The binder covered a mixed surface of a nucleotidyltransferase domain-containing protein from a Nitrospirota bacterium: a strand rich in aromatic and aliphatic side chains, the helices beside it, and loops carrying arginines.

Target sequence: MMIEVFSLATIRERFGTGTPRRQFLYERLHAVVTRLYETGKVRHIYLFGSFSTEAPMPNDVDLFVVMAADFRTTGLPDELLAVFIHDTCRIRYNADVFWVTESIGAEHIADALTVFSRDRQFRTQPIVEVIP

Starting nanobody (VHH): QVQLQESGGGLVQAGGSLRLSCAVSGSRFYLYSYGWYRQAPGKQREFVASISPVGRTNYRDSVKGRFTISRDNAKNTVYLQMNSLKPEDTAVYYCNAKFFLNTVDDGEDDYWGQGTQVTVSS

The predicted pose of the binder on its target:
């Protein structure tokens, strides 16, 4: 599976313009990616779902995040911790963040990417990797 | 959340077959691993079979070759085809769902159905 790598600026231009909804969701994505990078433990951030397609009315931002094998949520400030708690992240950022550490193993990460490359009708959908 | 409803249980003679179904409601069927567990009276609940979102299956040794787990993503349904049934297979069978990533936050416990009785007469 080939996964293109886009900067946040490229994501804004490709997906975060055109409507107020997409502009709003881009600002949410930007906030979440910023929080993730503040941990110092990000290995990969993958964007998938309707925001990364031509869908006219995406509801949220979908991310799959791979953190360093030694990453722990214990001791994180509340604003960083919120990104890693699924319900809190959904409420605060309109974002579904699914995350693992590298310790889960390469095969499991590859399986997750396969799962996230399909929509709920099991059609193939793009995944892009996000960098600042 | 996920809600699970089993069906298809019943009484069958040894050597016979049954197909159990687990209807899954919720918005994210494709993100879960599903399993079948069983519990006979006076015994602990035991693993029978599982299927991951990418279709990887696992089976209890005593059912390998006789039971087949499958999932129908279009119908949001999980199946257990049980062939060559033995009296030892008599139990309540439970459908189970686990989110496929184990690091998802505080709300992602296992989900269980209420079970369906399978009775295999000798």
């Amino acid at each position: 599976m080939m996964i293109e790598v886009f900067s946040l600026a490229t994501i804004r231009e490709r997906f975060g313009t055109g409507t107020p909804r997409r502009q709003f969701l881009y600002e949410r994505l930007h906030a979440v990616v910023t929080r993730l990078y503040e941990t110092g433990k990000v290995r990969h951030i993958y964007l998938f779902g309707s925001f990364s397609t031509e869908a006219p009315m995406p509801n949220d931002v979908d991310l799959f995040v791979v953190m360093a094998a030694d990453f722990r949520t214990t001791g994180l400030p509340d604003e960083l911790l919120a990104v890693f708690i699924h319900d809190t992240c959904r409420i605060r950022y309109n974002a579904d963040v699914f995350w693992v550490t590298e310790s889960i193993g390469a095969e499991h990460i590859a399986d997750a990417l396969t799962v996230f490359s399909r929509d709920r009708q099991f059609r193939t959908q793009p995944i892009v990797e996000v960098i600042p | 959340q996920v809600q699970l409803q089993e069906s298809g249980g019943g009484l069958v003679q040894a050597g016979g077959s049954l197909r159990l179904s687990c209807a899954v409601s919720g918005s994210r069927f494709y993100l879960y691993s599903y399993g079948w567990y069983r519990q006979a009276p006076g015994k602990q609940r035991e693993f029978v079979a599982s299927i991951s979102p990418v279709g990887r299956t696992n089976y209890r040794d005593s059912v390998k070759g006789r039971f087949t787990i499958s999932r129908d993503n279009a119908k949001n349904t999980v199946y257990l085809q049980m062939n060559s049934l033995k009296p030892e297979d008599t139990a309540v069978y439970y459908c189970n769902a686990k989110f496929f990533l184990n690091t998802v936050d505080d709300g992602e416990d296992d989900y269980w159905g209420q079970g369906t009785q399978v009775t295999v007469s000798s």

Positions were numbered sequentially along each chain, not by an antibody scheme. No affinities were measured, and every structure and outcome here was a computed prediction. Each mutant was made from, and compared with, the template, meaning the best design so far.

At the start, the binder's CDR3 lay against the target's strand at F98 and V100 and its helix at H108 to F116. CDR1 reached the target's D96, F116, R120 and F122, while CDR2 met the helix between E107 and V115.

Mutant 1, T to D at position 103 in CDR3, was inferior by the score. The threonine had packed against the target's V100, and the mutant could not be placed with confidence. A carboxylate may have been a poor neighbour for the valine in the starting pose.

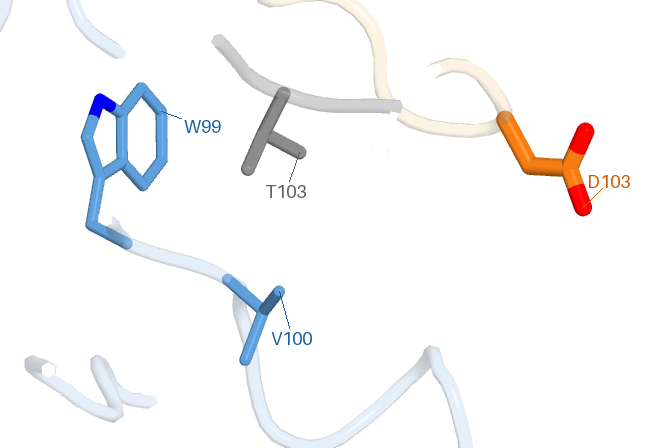
T to D at position 103, laid onto the template's pose near target W99 and V100, with the old side chain gray, the new one orange and the target blue. These views use one predicted model apiece and draw its polar contacts as dashes; the text goes by what most predictions agree on, which may be fewer bonds.

Mutant 2 combined R to Y at position 28, L to F at position 101 and T to D at position 103, and by the model it was more likely to bind. In CDR1, R28 had formed a salt bridge with the target's D96 but sat near the like charge of R90. Y28 hydrogen-bonded to D96 and packed on H86 and F98. In CDR3, F101 kept the leucine's contacts with the target's F64, V100 and F116 and added F98, W99 and A112, while D103 only grazed W99.

The pose shifted: the binder's N102 gained a hydrogen bond to the backbone of target V97, and its Y30 traded F122 for V115. Charge relief and fuller hydrophobic packing were plausible reasons for the gain, though neither was isolated. All three mutations entered the template.

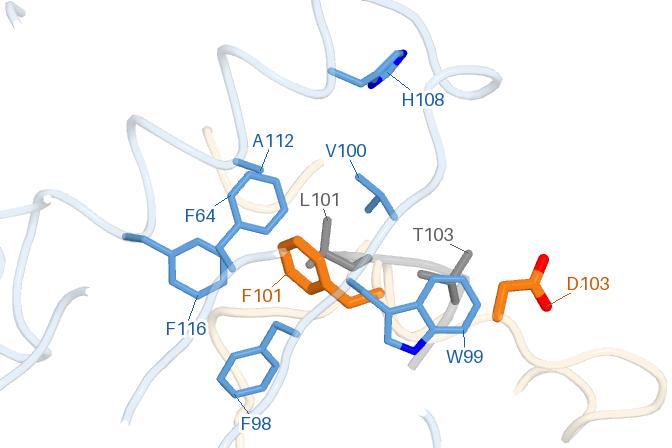
L to F at position 101 and T to D at position 103, with target F64, F98, W99, V100, H108, A112 and F116.

Mutant 3, with F to S at position 99 and N to V at position 102, both in CDR3, scored as inferior. F99 had packed on the target's F98, whereas serine made no lasting contact. V102 kept the main-chain hydrogen bond and packing with target W99 but lost asparagine's side-chain bonds to the V97 and W99 backbone. Either loss could have mattered.

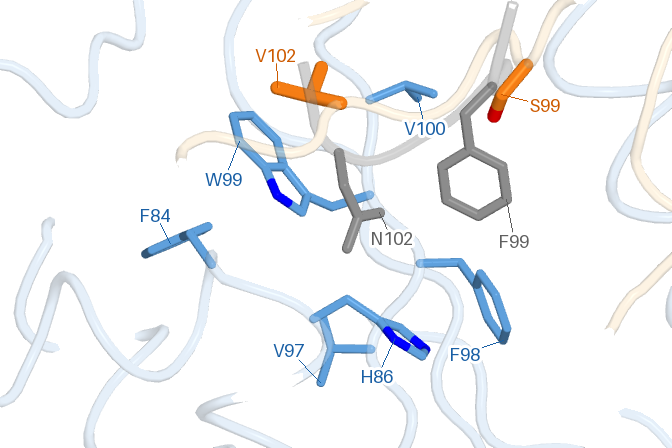
N to V at position 102 and F to S at position 99, with target F84, H86 and V97 to V100.

Mutant 4 changed S to T at position 52 in CDR2 and was about level with the template. Neither residue touched the target consistently, so the added methyl group apparently had little to act on.

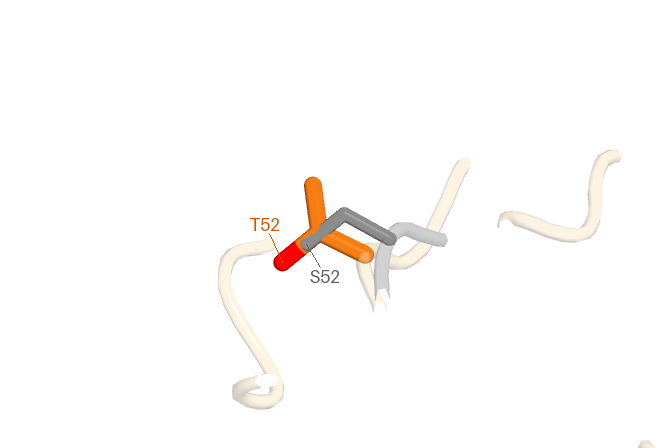
S to T at position 52, with no target residue near enough to draw.

With D to T at position 105 in CDR3, mutant 5 left the score essentially unchanged. D105 had a salt bridge to the target's R72 and hydrogen bonds to T73 and T74. Threonine kept none of these, although the binder's V104 gained a backbone hydrogen bond to T73. This polar network seemed dispensable, perhaps because water competes well for exposed bonds.

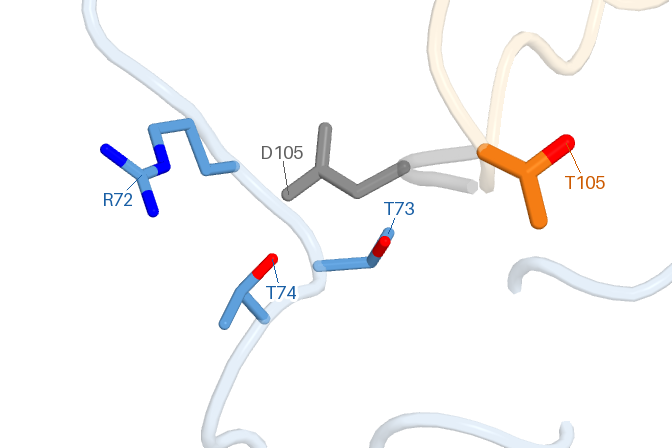
D to T at position 105, with target R72, T73 and T74.

Mutant 6, F to L at position 99, was less likely to bind, by the model. Both side chains packed on the target's F98, so the contacts alone did not explain the drop. A flat aromatic ring may have fitted there better than a branched chain, which would also account for the serine in mutant 3.

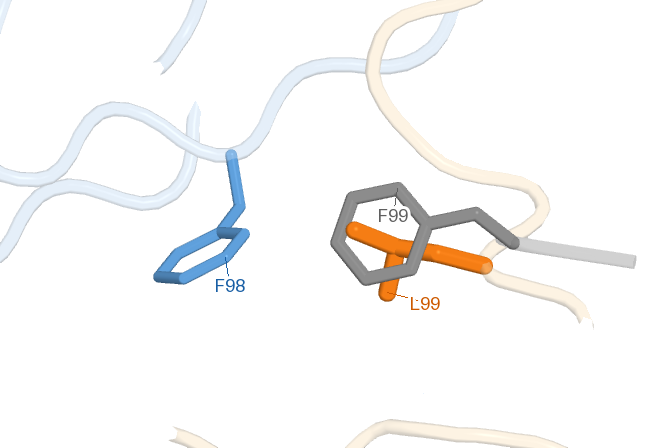
F to L at position 99, with target F98.

Mutant 7 carried Y to E at position 28, F to L at position 100 and F to L at position 101, and the score rated it inferior. E28 formed a salt bridge with the target's R120 but gave up the tyrosine's contacts with H86, D96 and F98. L100 only brushed the target's V100, I104 and H108, where phenylalanine had packed, and L101 no longer reached W99 or A112. The new ion pair apparently could not make up for the combined changes.

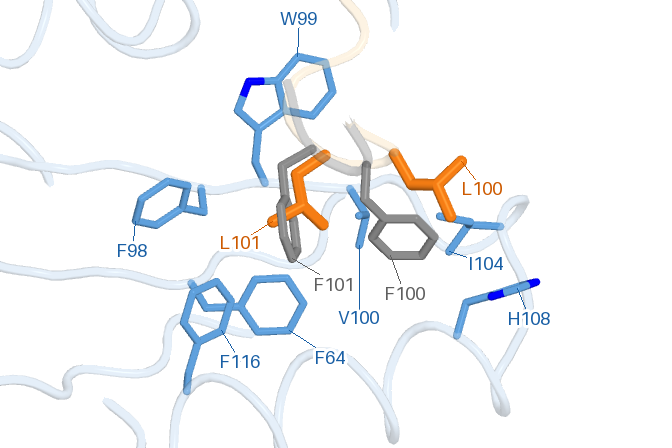
F to L at positions 100 and 101, with target F64, F98, W99, V100, I104, H108 and F116.

Mutant 8 brought together Y to T at position 28, R to S at position 56 and N to G at position 102, and the model made it far less likely to bind. No reliable pose emerged. The mutations removed the ring at 28, the salt bridges from CDR2's R56 to the target's E107 and D111, and the asparagine's side-chain hydrogen bonds. Glycine may also have loosened CDR3, but the effects could not be separated.

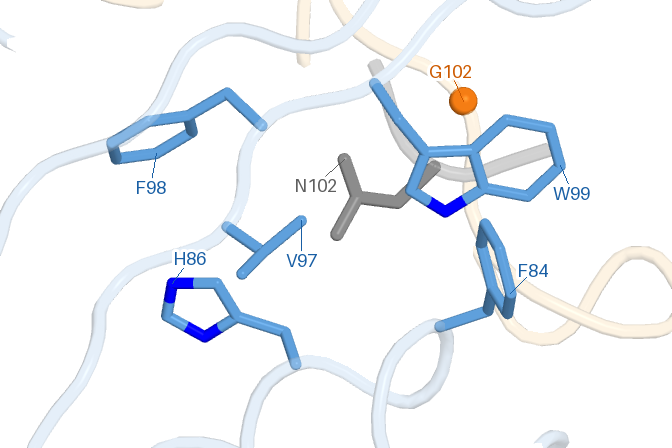
N to G at position 102, with target F84, H86, V97, F98 and W99.

Mutant 9, S to T at position 52 with F to L at position 100, was superior by the score. T52 again made no stable contact, and L100 merely grazed the target's V100, where F100 had packed on V100, I104 and H108. The contacts did not explain the gain. Since T52 alone had been neutral, the leucine or the pairing was the likelier cause, which also suggested that mutant 7 had suffered at 28 or 101. Both mutations were carried forward.

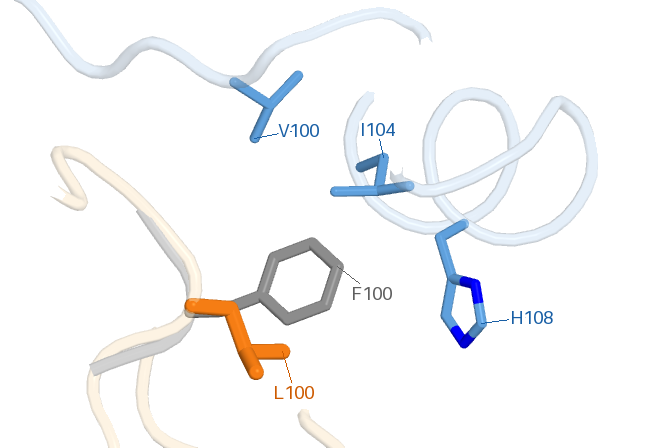
F to L at position 100, with target V100, I104 and H108.

L to I at position 100 gave mutant 10, which the model judged about as likely to bind as the template. I100 packed on the target's H108 and made a backbone hydrogen bond to it. Elsewhere, the binder's Y28 lost its bond to D96, and its N102 exchanged bonds to the V97 and W99 backbone for one to T101. Gains and losses may have cancelled.

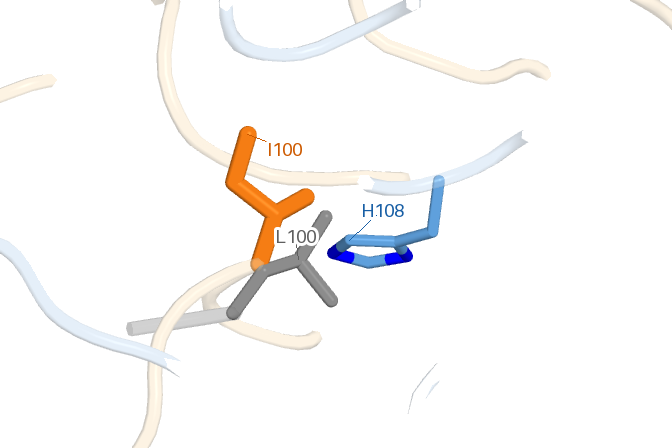
L to I at position 100, with target H108.

Mutant 11 had Y to R at position 28, Y to R at position 30 and F to L at position 101, and was far inferior by the score. The model found no dependable placement. Y28 had rested on the target's H86 and F98, Y30 on V115 and R120, and F101 in the hydrophobic patch around F64. Besides the loss of these rings, the new arginines may have been repelled by the target's R90 and R120.

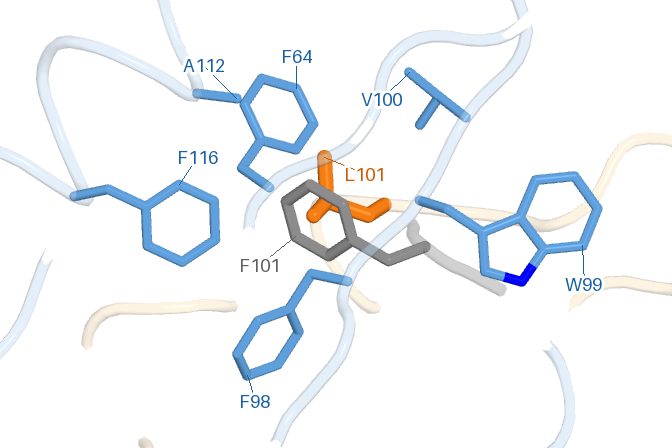
F to L at position 101, with target F64, F98, W99, V100, A112 and F116.

For mutant 12, P to L at position 53 in CDR2, the model indicated that binding was more likely. Proline had made only glancing contact with the target's V115, whereas leucine packed against it, and the binder's L100 now packed on I104. The longer nonpolar side chain probably covered this part of the helix better. L53 joined the template.

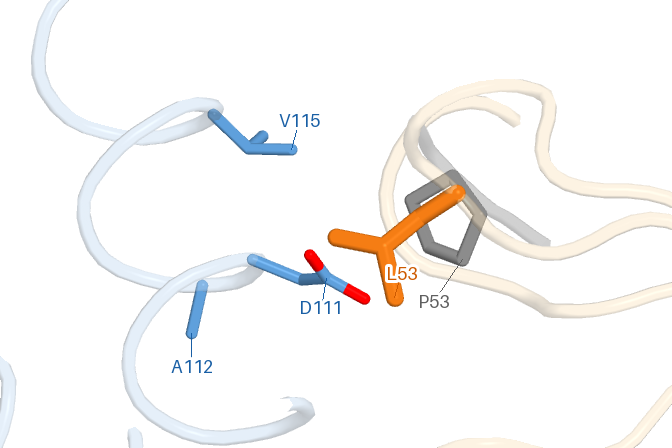
P to L at position 53, with target D111, A112 and V115.

Mutant 13, with Y to S at position 28, F to S at position 101 and N to S at position 102, was far less likely to bind, by the model. Its pose was too uncertain to read. Small polar serines presumably could not replace the two rings flanking the target's F98, or match the asparagine's reach to the strand backbone.

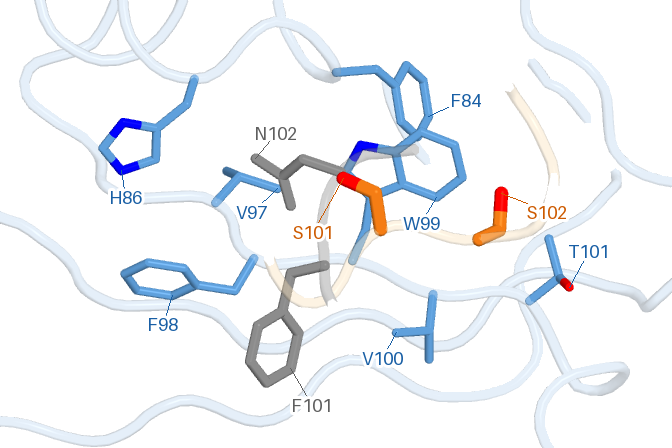
F to S at position 101 and N to S at position 102, with target F84, H86 and V97 to T101.

Mutant 14 paired R to K at position 56 with N to V at position 102, and the score barely moved. K56 preserved the salt bridges to the target's E107 and D111. V102 lost the side-chain hydrogen bonds but kept the main-chain bond and packing with W99, while the binder's V104 moved from T73 onto F84 and I85. Valine's tolerance here pointed to S99 as the likelier problem in mutant 3.

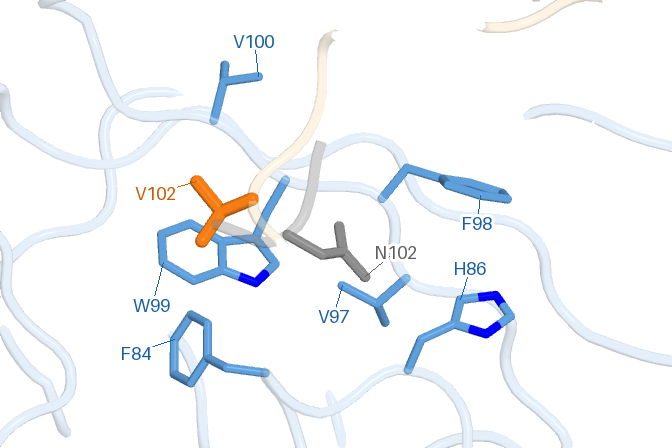
N to V at position 102, with target F84, H86 and V97 to V100.

Mutant 15 combined Y to V at position 28, F to S at position 99 and N to L at position 102, and came out inferior by the score. Neither V28 nor S99 held a contact, so the target's F98 lost two aromatic partners. L102 kept the main-chain bond to W99 and packed on W99 and V100. New contacts from the binder's D103 and V104 to the target's L81, F84 and H86 apparently did not compensate.

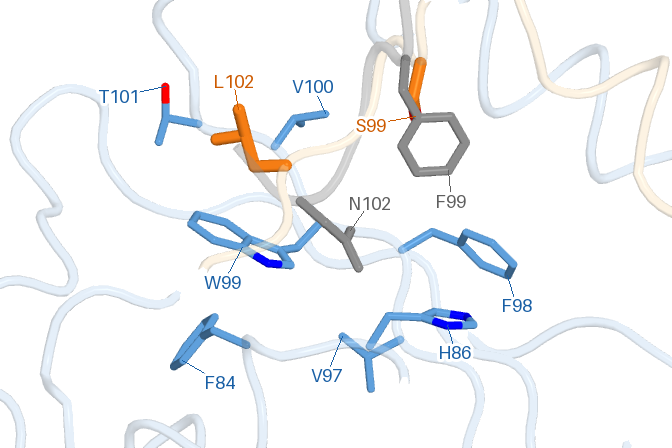
N to L at position 102 and F to S at position 99, with target F84, H86 and V97 to T101.

The best design overall was mutant 12, carrying Y28, T52, L53, L100, F101 and D103. By the model it was far more likely to bind than the starting nanobody, although its predicted interface was only moderately confident.

Final sequence: QVQLQESGGGLVQAGGSLRLSCAVSGSYFYLYSYGWYRQAPGKQREFVASITLVGRTNYRDSVKGRFTISRDNAKNTVYLQMNSLKPEDTAVYYCNAKFLFNDVDDGEDDYWGQGTQVTVSS

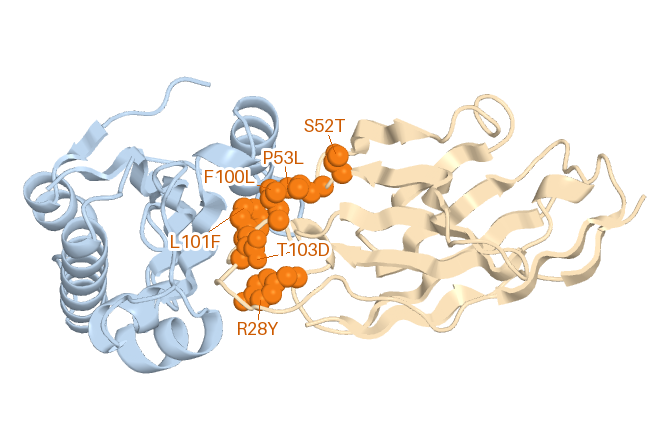
The whole final complex, with the target pale blue, the binder pale orange and the side chains that differ from the start as orange spheres.

The predictions favored a binder that surrounded the target's F98 with aromatic rings: Y28 beside H86, F99 on F98 itself, and F101 reaching into the patch of F64, V100, A112 and F116. Only position 99 was tested alone, so the case for the other two rested on combined mutations. Along the helix, they favored leucine at binder position 53 against V115, leucine or isoleucine at 100, and arginine or lysine at 56 facing E107 and D111.

At binder position 102, asparagine and valine both kept the main-chain bond to the target's W99 and appeared acceptable, while the polar contacts of D105 counted for little. The changes the predictions disfavored were trading the central rings for smaller or charged side chains, placing arginines in CDR1 near the target's R90 and R120, and introducing aspartate at 103 without the accompanying Y28 and F101.